Engineer: This site is a helical surface where acidic side chains lie among small residues and hydrophobic patches, so a binder has to cover nonpolar surface without leaving buried charges unpaired. The target is an HPt domain-containing protein from Eubacteriales.

Target sequence: MVDFHKLRELGFDSENAKERFLGSEEFYFSCMKIYIRANDIAKLTELCRACDWENALECVHTMKGSTGNLALYGLYSHYSAMTDLFRSGEPLKAASLLPEAQEMEEKMRSAAGFYSAPEDV

Starting nanobody: DVQLQASGGGSVQAGGSLRLSCVASQNKYRIYIMGWYRQVPGSQRERVALIRTRVIIYAGSVEGRFTISRDNAKNSIYLQMNNLKPEDSAVYYCRAYSRGSYWGQGTQVTVSS

A model of the two together, with the target as the first chain:
């Protein structure tokens, strides 16, 4: 069962989501499942650990777009700020936002609760 | 979708203090991150400070002298500026991150030597 209370804590905008996904809850959560499976937060974490700032910027900019498309504006705004920090040549300050991003991503995964079928794929 | 009203600018001598305020209103959506930027004519806007729940980020040039704070009940942020230097003279802009990025109209700070 999806925990919509947790999603709203992440800035989930149900009206915007309905508009973007033509009212299809199934389509929305299939797109969210794709984002979760890509596991970009783990990729961003590794890139930051390796001090690979160019690829970290590319990764977080993609995550900004994905979370915006999913109407998750708590995450979107967070990744927007990280993108700005990387672009201004302040990668260590951008990376200082990573722990809170990891917490929010974990909350999103918990809220989604419907990794149904064998995620073996 | 958000109106940002910045105030508190003015003229002060070097070594003085000012406190800037920014109030967000008419916001339909939650504001997640707020901050202060500044701009001198002919330059790009420079980030001064950002604030979220637990994380506060300062530009190196103001660290230790400026303090950002936030009052969620009043939808406001503040910038306490101490030990001001002539290099701090600029138009200061409030910024909010919500469903987009929104800017206030700015408030002038002038520091004379």
């Amino acid at each position: 069962m999806v925990d919509f209370h947790k999603l709203r804590e992440l800035g989930f905008d149900s009206e915007n989501a309905k508009e973007r996904f033509l009212g299809s809850e199934e389509f929305y959560f299939s797109c969210m499942k794709i984002y979760i499976r890509a596991n970009d937060i783990a990729k961003l974490t590794e890139l930051c650990r390796a001090c690979d700032w160019e690829n970290a910027l590319e990764c977080v900019h993609t995550m900004k777009g994905s979370t915006g498309n999913l109407a998750l504006y708590g995450l979107y705004s967070h990744y927007s700020a990280m993108t700005d920090l990387f672009r201004s040549g302040e990668p260590l300050k951008a990376a200082s936002l990573l722990p809170e991003a990891q917490e929010m991503e974990e909350k999103m995964r918990s809220a989604a609760g419907f990794y149904s079928a064998p995620e073996d794929v | 979708d958000v109106q940002l009203q910045a105030s508190g600018g003015g003229s002060v001598q070097a070594g003085g203090s000012l406190r800037l305020s920014c109030v967000a209103s008419q916001n339909k959506y939650r504001i997640y991150i707020m901050g202060w930027y500044r701009q001198v004519p002919g330059s790009q806007r420079e980030r001064v400070a950002l604030i979220r729940t637990r994380v506060i980020i300062y530009a190196g040039s103001v660290e230790g002298r400026f303090t950002i704070s936030r009052d969620n009940a009043k939808n406001s942020i503040y910038l306490q500026m101490n030990n001001l230097k002539p290099e701090d003279s600029a138009v200061y802009y409030c910024r909010a991150y919500s469903r987009g990025s929104y800017w206030g109209q700015g408030t002038q700070v002038t520091v004379s030597s």

How do the two meet?

Analyst: The structures here are computed models, and every binding outcome is a prediction drawn from them, not a measurement. Numbering runs sequentially along each chain, without an antibody scheme. The binder's CDR1 rests near target Tyr73 and Ser77, while CDR2 faces target Leu97, Glu100 and Glu103. CDR3 reaches target Asp13 and Asp84, and the binder's framework Arg47 pairs with target Glu90. This sequence is our initial working design, the reference for each mutant until one improves on it.

Engineer: What does Tyr97→Asn in CDR3 do?

Analyst: Computed binding goes down sharply. The tyrosine lies against target Ser80 and Ala81 and hydrogen-bonds to Asp84, whereas the mutant has no reliable bound arrangement. Asparagine can form hydrogen bonds too, but probably lacks the reach and broad surface of the ring.

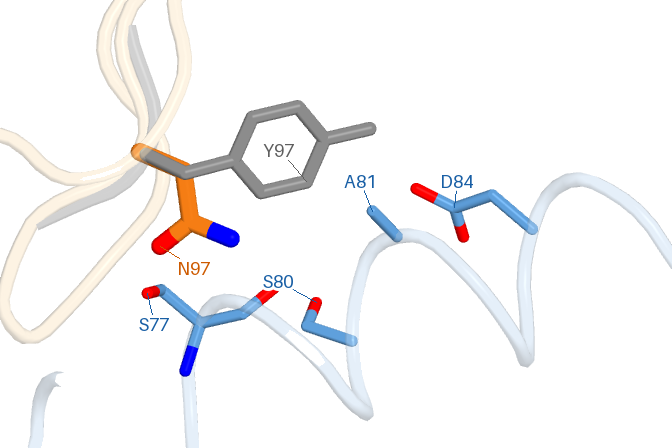
Binder Tyr97→Asn is overlaid on the earlier pose, with the old side chain gray, the new one orange, and target Ser77, Ser80, Ala81 and Asp84 blue. These views use one predicted model apiece and draw its polar contacts as dashes; only those that persist from model to model count as bonds in the text.

Engineer: And Tyr97→Thr, with Arg54→Asn in CDR2?

Analyst: Predicted affinity decreases greatly. The pair removes both the tyrosine ring and the charge that pairs with target Glu103, and the binder cannot be placed with confidence. Losing the ring might be enough, but the two effects aren't separated.

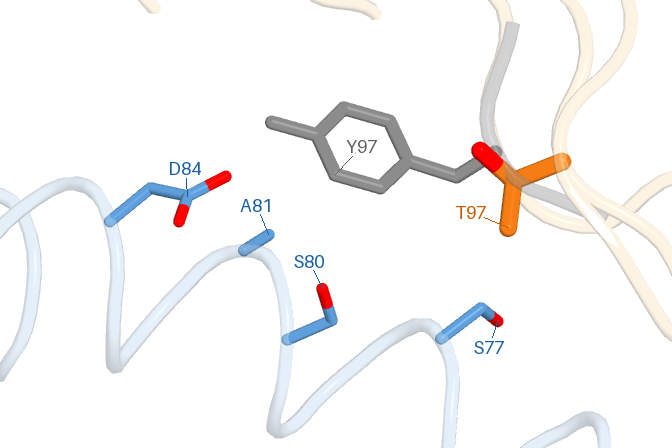
Binder Tyr97→Thr is shown beside target Ser80, Ala81 and Asp84.

Engineer: What about Tyr29→Leu and Ile33→Phe, both in CDR1?

Analyst: That mutant is strongly disfavored by the calculation. Binder Tyr29 only grazes target Asp13, and binder Ile33 sits lightly against target Ser77, His78 and Ala81. Phenylalanine may crowd that helix, but with no dependable model of the mutant complex, these faint contacts leave the loss unexplained.

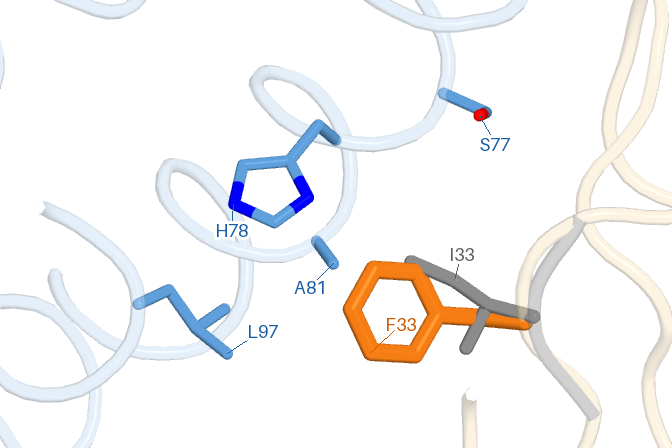
Binder Ile33→Phe appears with target Ser77, His78, Ala81 and Leu97.

Engineer: How does Ile33→Trp fare alongside Thr53→Arg in CDR2?

Analyst: Computed binding goes down. The threonine that hydrogen-bonds to target Glu100 is gone, and where the new side chains settle is uncertain. Arginine might seem suited to an acidic neighbor, but both replacements add bulk, which could outweigh the attraction.

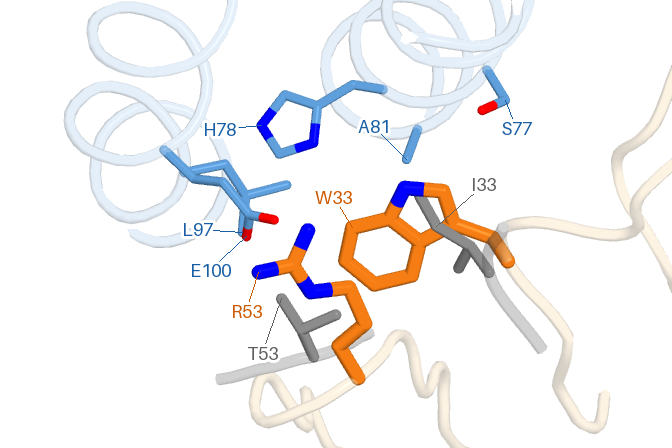
Binder Ile33→Trp and Thr53→Arg are drawn with target Ser77, His78 and Glu100.

Engineer: Take Tyr32→Phe in CDR1 and Val55→Ser in CDR2.

Analyst: Predicted affinity increases, and both replacements enter the working design. Phenylalanine keeps the tyrosine's contacts with target Tyr73, Gly74 and Ser77 and adds Gly11. Serine trades valine's packing against target Leu97 for a hydrogen bond to Glu100. Shedding a hydroxyl at one patch may help, as may adding one beside a carboxylate, but neither can be credited alone.

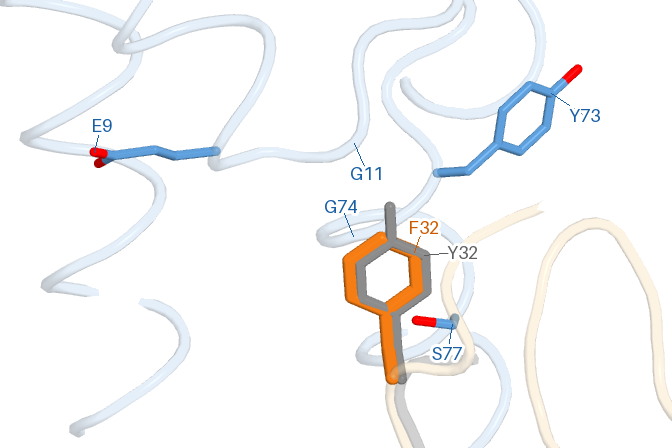
Binder Tyr32→Phe is shown among target Gly11, Tyr73, Gly74 and Ser77.

Engineer: What follows from Arg52→His and Tyr58→Lys in CDR2?

Analyst: Computed binding drops steeply. Binder Arg52 hydrogen-bonds to target His78, lies against His78, Glu100 and Met104, and forms a salt bridge with Glu100. Histidine, shorter and mostly neutral, is unlikely to do all that. Binder Tyr58 has a backbone hydrogen bond with target Lys93, and its replacement may also matter, since the mutant gives no trustworthy complex to inspect.

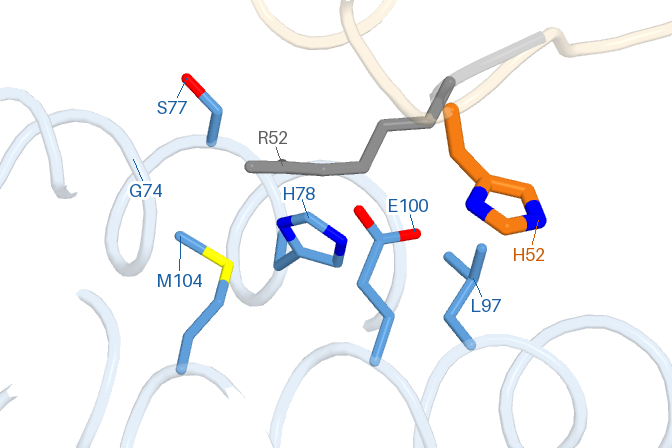
Binder Arg52→His appears beside target His78, Glu100 and Met104.

Engineer: And Ile33→Val alone?

Analyst: Predicted affinity is essentially unchanged, so isoleucine stays. Both side chains just brush target Ser77, His78 and Ala81, which suggests the extra carbon contributes little. Elsewhere, binder Thr53 gains a backbone hydrogen bond with target Glu100 and binder Tyr97 settles against target Asp84, while binder Phe32 leaves target Ser77.

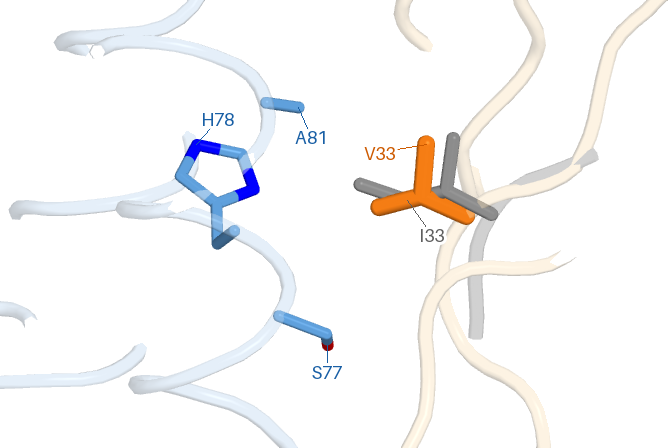
Binder Ile33→Val is drawn with target Ser77, His78 and Ala81.

Engineer: What happens with Ser55→Thr and Ile57→Val in CDR2?

Analyst: The pair is disfavored by the calculation. Threonine keeps the hydrogen bond to target Glu100 and adds contact with Leu97. Valine still meets target Lys93 but loses isoleucine's reach to Leu97. Binder Arg47 also loses a hydrogen bond to target Ser88. New packing appears elsewhere, but apparently doesn't compensate.

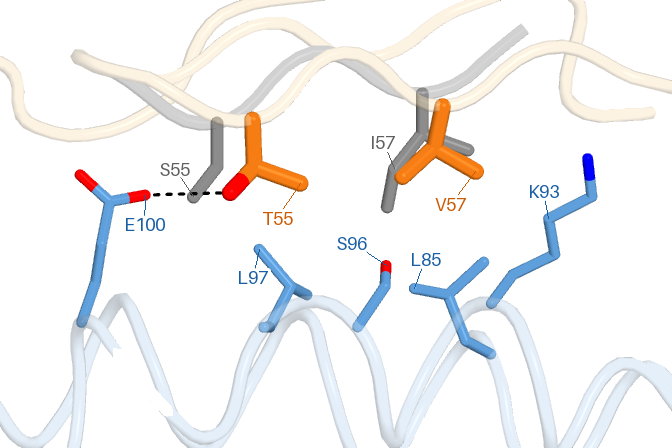
Binder Ser55→Thr and Ile57→Val are shown with target Lys93, Leu97 and Glu100.

Engineer: How about Phe32→His?

Analyst: Predicted affinity decreases sharply. Histidine still lies against target Tyr73, Gly74 and Ser77, losing only Gly11, which seems too little to explain the drop. A plausible inference is that its polar ring pays for giving up water without gaining a hydrogen bond to the target.

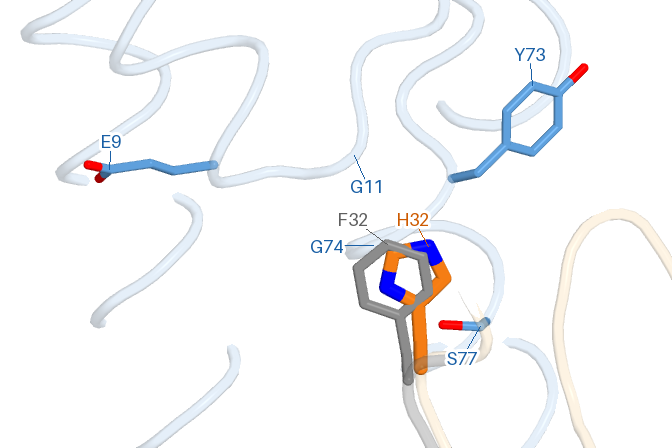
Binder Phe32→His appears among target Gly11, Tyr73, Gly74 and Ser77.

Engineer: Suppose Ile33→Val comes with Arg54→Lys.

Analyst: Computed binding holds about level, and neither is kept. Valine again skims the helix. Lysine preserves the salt bridge to target Glu103 and adds a backbone hydrogen bond with Glu100, so either positive side chain seems able to serve here.

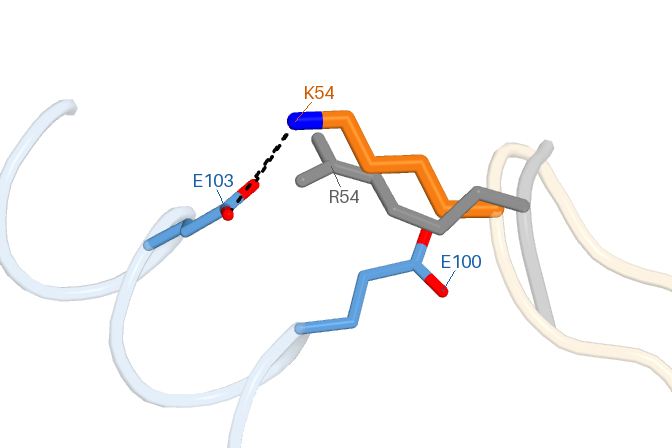
Binder Arg54→Lys is drawn beside target Glu100 and Glu103.

Engineer: What of Ile33→Tyr with Arg52→Ile?

Analyst: Predicted affinity decreases. Tyrosine makes fuller contact with target Ser77 and His78, hydrogen-bonding to the latter. However, binder Ile52 meets only target Leu97, giving up the arginine's network with His78, Glu100 and Met104. Binder Ser55 also loses its hydrogen bond to target Glu100. The losses around that carboxylate probably outweigh the new contacts.

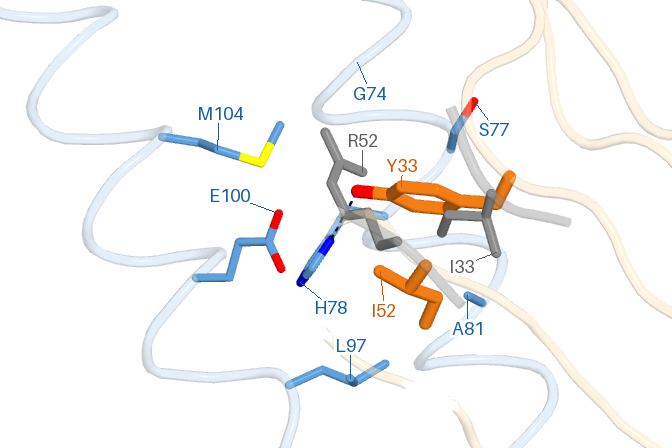
Binder Ile33→Tyr and Arg52→Ile are shown with target Ser77, His78, Leu97, Glu100 and Met104.

Engineer: In CDR3, what do Tyr97→Val and Arg99→Ser do together?

Analyst: They are heavily disfavored by the calculation. The tyrosine's packing and its hydrogen bond to target Asp84 are at stake, along with the arginine's salt bridge to target Asp13 and contact with Tyr73. No convincing complex emerges, and both new side chains are probably too short to cover the same ground.

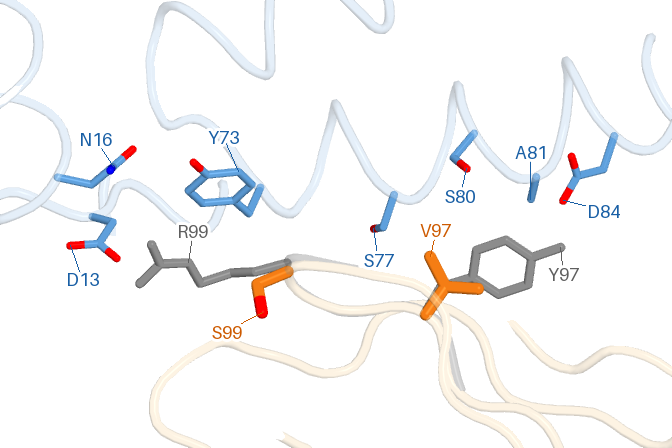
Binder Tyr97→Val and Arg99→Ser are overlaid on the earlier pose beside target Asp13, Tyr73, Ser80 and Asp84.

Engineer: And Arg99→Tyr by itself?

Analyst: Computed binding goes far down. The mutant's placement is unresolved, so no new contacts can be set against arginine's with target Asp13 and Tyr73. This position evidently matters, though the cause could be lost charge, lost flexibility or an awkwardly fitting ring.

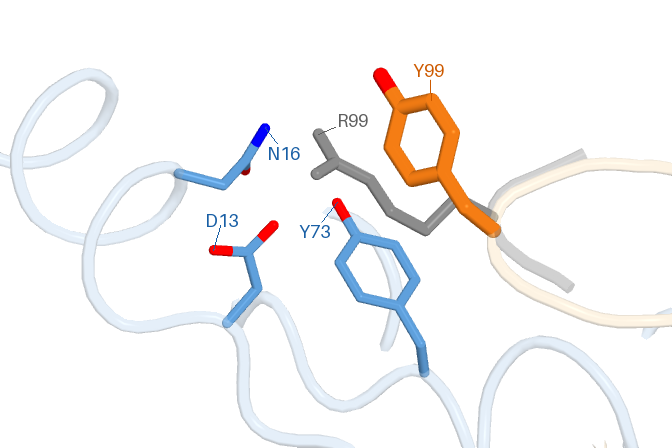
Binder Arg99→Tyr appears with target Asp13, Asn16 and Tyr73.

Engineer: What does Phe32→Leu give?

Analyst: Computed binding goes up, and leucine joins the working design. Of phenylalanine's contacts it keeps only target Ser77, but its neighbors engage. Binder Ile31 now rests on target Gly11, while binder Ile33 gains a backbone hydrogen bond with target Ser77 and packing against His78. A smaller nonpolar side chain may let CDR1 sit closer.

The gain comes despite losing the hydrogen bond from binder Arg52 to target His78 and the salt bridge from binder Arg99 to target Asp13. That bridge is therefore unlikely to be the whole reason arginine suits position 99.

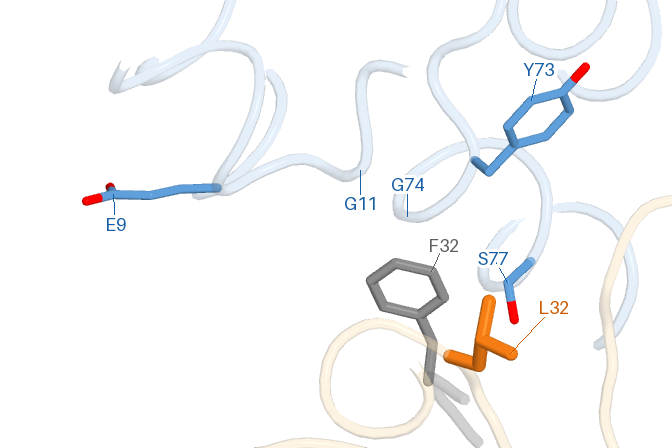
Binder Phe32→Leu is drawn among target Gly11, Tyr73, Gly74 and Ser77.

Engineer: On that background, what does Arg54→Lys do alone?

Analyst: Predicted affinity stays about the same, and arginine remains. Both residues form the salt bridge to target Glu103 and a backbone hydrogen bond with Glu100. Lysine adds packing against both glutamates without evident benefit, consistent with charge mattering more than exact shape.

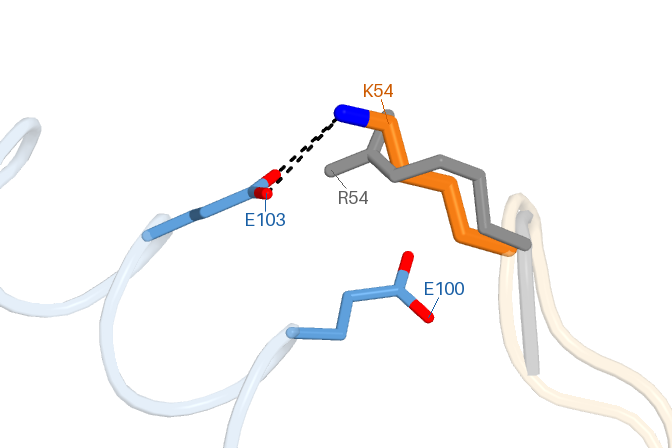
Binder Arg54→Lys is shown with target Glu100 and Glu103.

Engineer: Consider Thr53→Ile with Ser98→Asn in CDR3.

Analyst: There is a large decrease in predicted affinity. Binder Thr53 hydrogen-bonds to target Glu100 through both backbone and side chain, whereas binder Ser98 hardly reaches target Tyr76. Exchanging a hydroxyl for nonpolar bulk beside a carboxylate is a likely cost, but the mutant has no well-defined binding position, and asparagine may contribute.

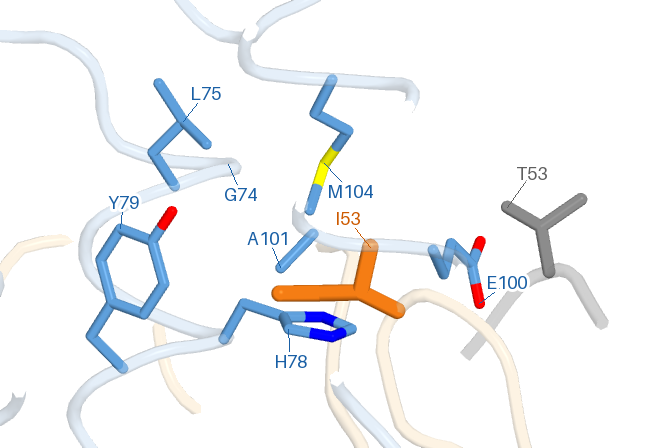
Binder Thr53→Ile is overlaid on the earlier pose near target His78, Glu100, Ala101 and Met104.

Engineer: How does Leu50→Tyr in CDR2 turn out?

Analyst: It is strongly disfavored by the calculation. Leucine makes only glancing contact with target Ala81 and Leu85, yet the mutant finds no credible fit. The larger ring may crowd the interface or disturb neighboring binder side chains. Light contact need not mean spare room.

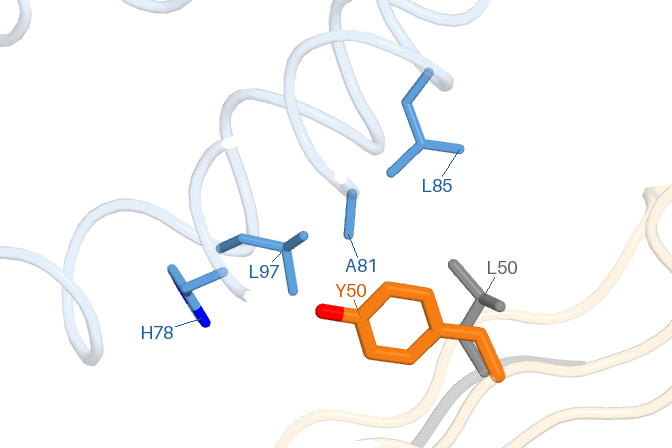
Binder Leu50→Tyr appears beside target His78, Ala81, Leu85 and Leu97.

Engineer: And Arg54→Tyr with Ser55→Asn?

Analyst: Computed binding goes down steeply. In the working design, both positions have backbone hydrogen bonds with target Glu100, the serine hydroxyl bonds to it too, and arginine pairs with target Glu103. Tyrosine removes the charge and asparagine changes the hydrogen-bond geometry. Either could unsettle the loop, but the modeled complex is too uncertain to tell.

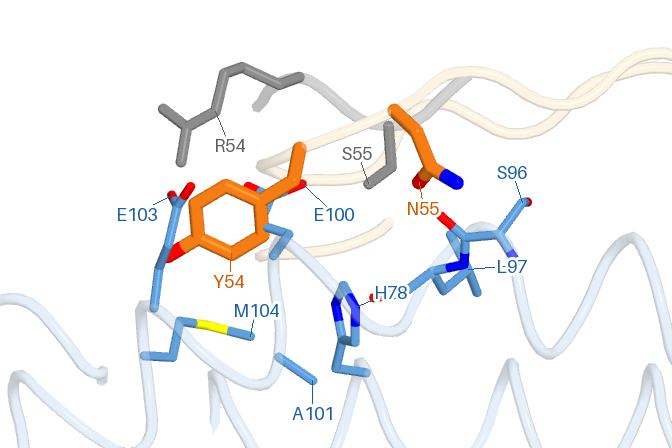
Binder Arg54→Tyr and Ser55→Asn are overlaid on the earlier pose with target Leu97, Glu100 and Glu103.

Engineer: Which design comes out best overall?

Analyst: The one carrying Tyr32→Leu, reached through phenylalanine, and Val55→Ser. Its predicted affinity is far higher than the starting nanobody's, and its interface is modeled with confidence.

Final sequence: DVQLQASGGGSVQAGGSLRLSCVASQNKYRILIMGWYRQVPGSQRERVALIRTRSIIYAGSVEGRFTISRDNAKNSIYLQMNNLKPEDSAVYYCRAYSRGSYWGQGTQVTVSS

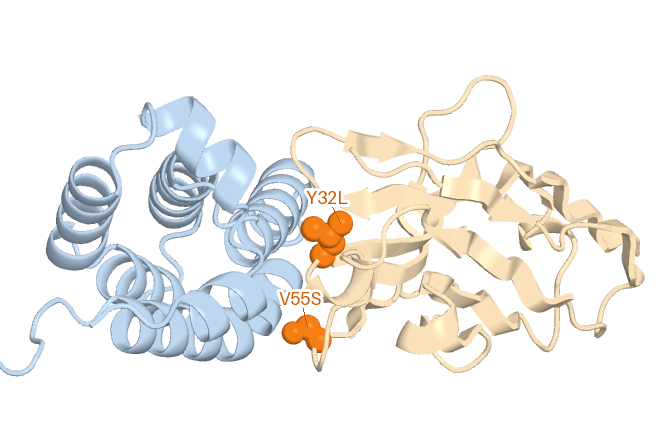
The whole final complex shows the target in pale blue and the binder in pale orange, with the side chains from Tyr32→Leu and Val55→Ser as orange spheres.

Engineer: So what does this target want from a binder?

Analyst: The predictions favor positive charge and compact hydrogen-bond donors at its acidic residues. Binder Arg52, Thr53 and Ser55 converge on target Glu100, while arginine or lysine at binder position 54 pairs with target Glu103. Binder Arg47 and Arg95 form salt bridges with target Glu90 and Asp84 respectively, though no mutant tests them.

For packing, they favor binder Tyr97, whose ring covers target Ser80 and Ala81 while its hydroxyl reaches Asp84, and binder Arg99 against target Tyr73. Binder Ile57 spans target Lys93 and Leu97. In CDR1, the preference is for moderate nonpolar side chains, with leucine at 32 and isoleucine or valine at 33.

The clearest things to avoid in the binder are histidine at 32, tyrosine at 50 or 99, and asparagine at 97. Aromatic rings at 33, a shorter side chain at 57, and loss of Arg52, Thr53 or the charge at 54 also look unfavorable in the predictions, although that evidence comes only from paired replacements.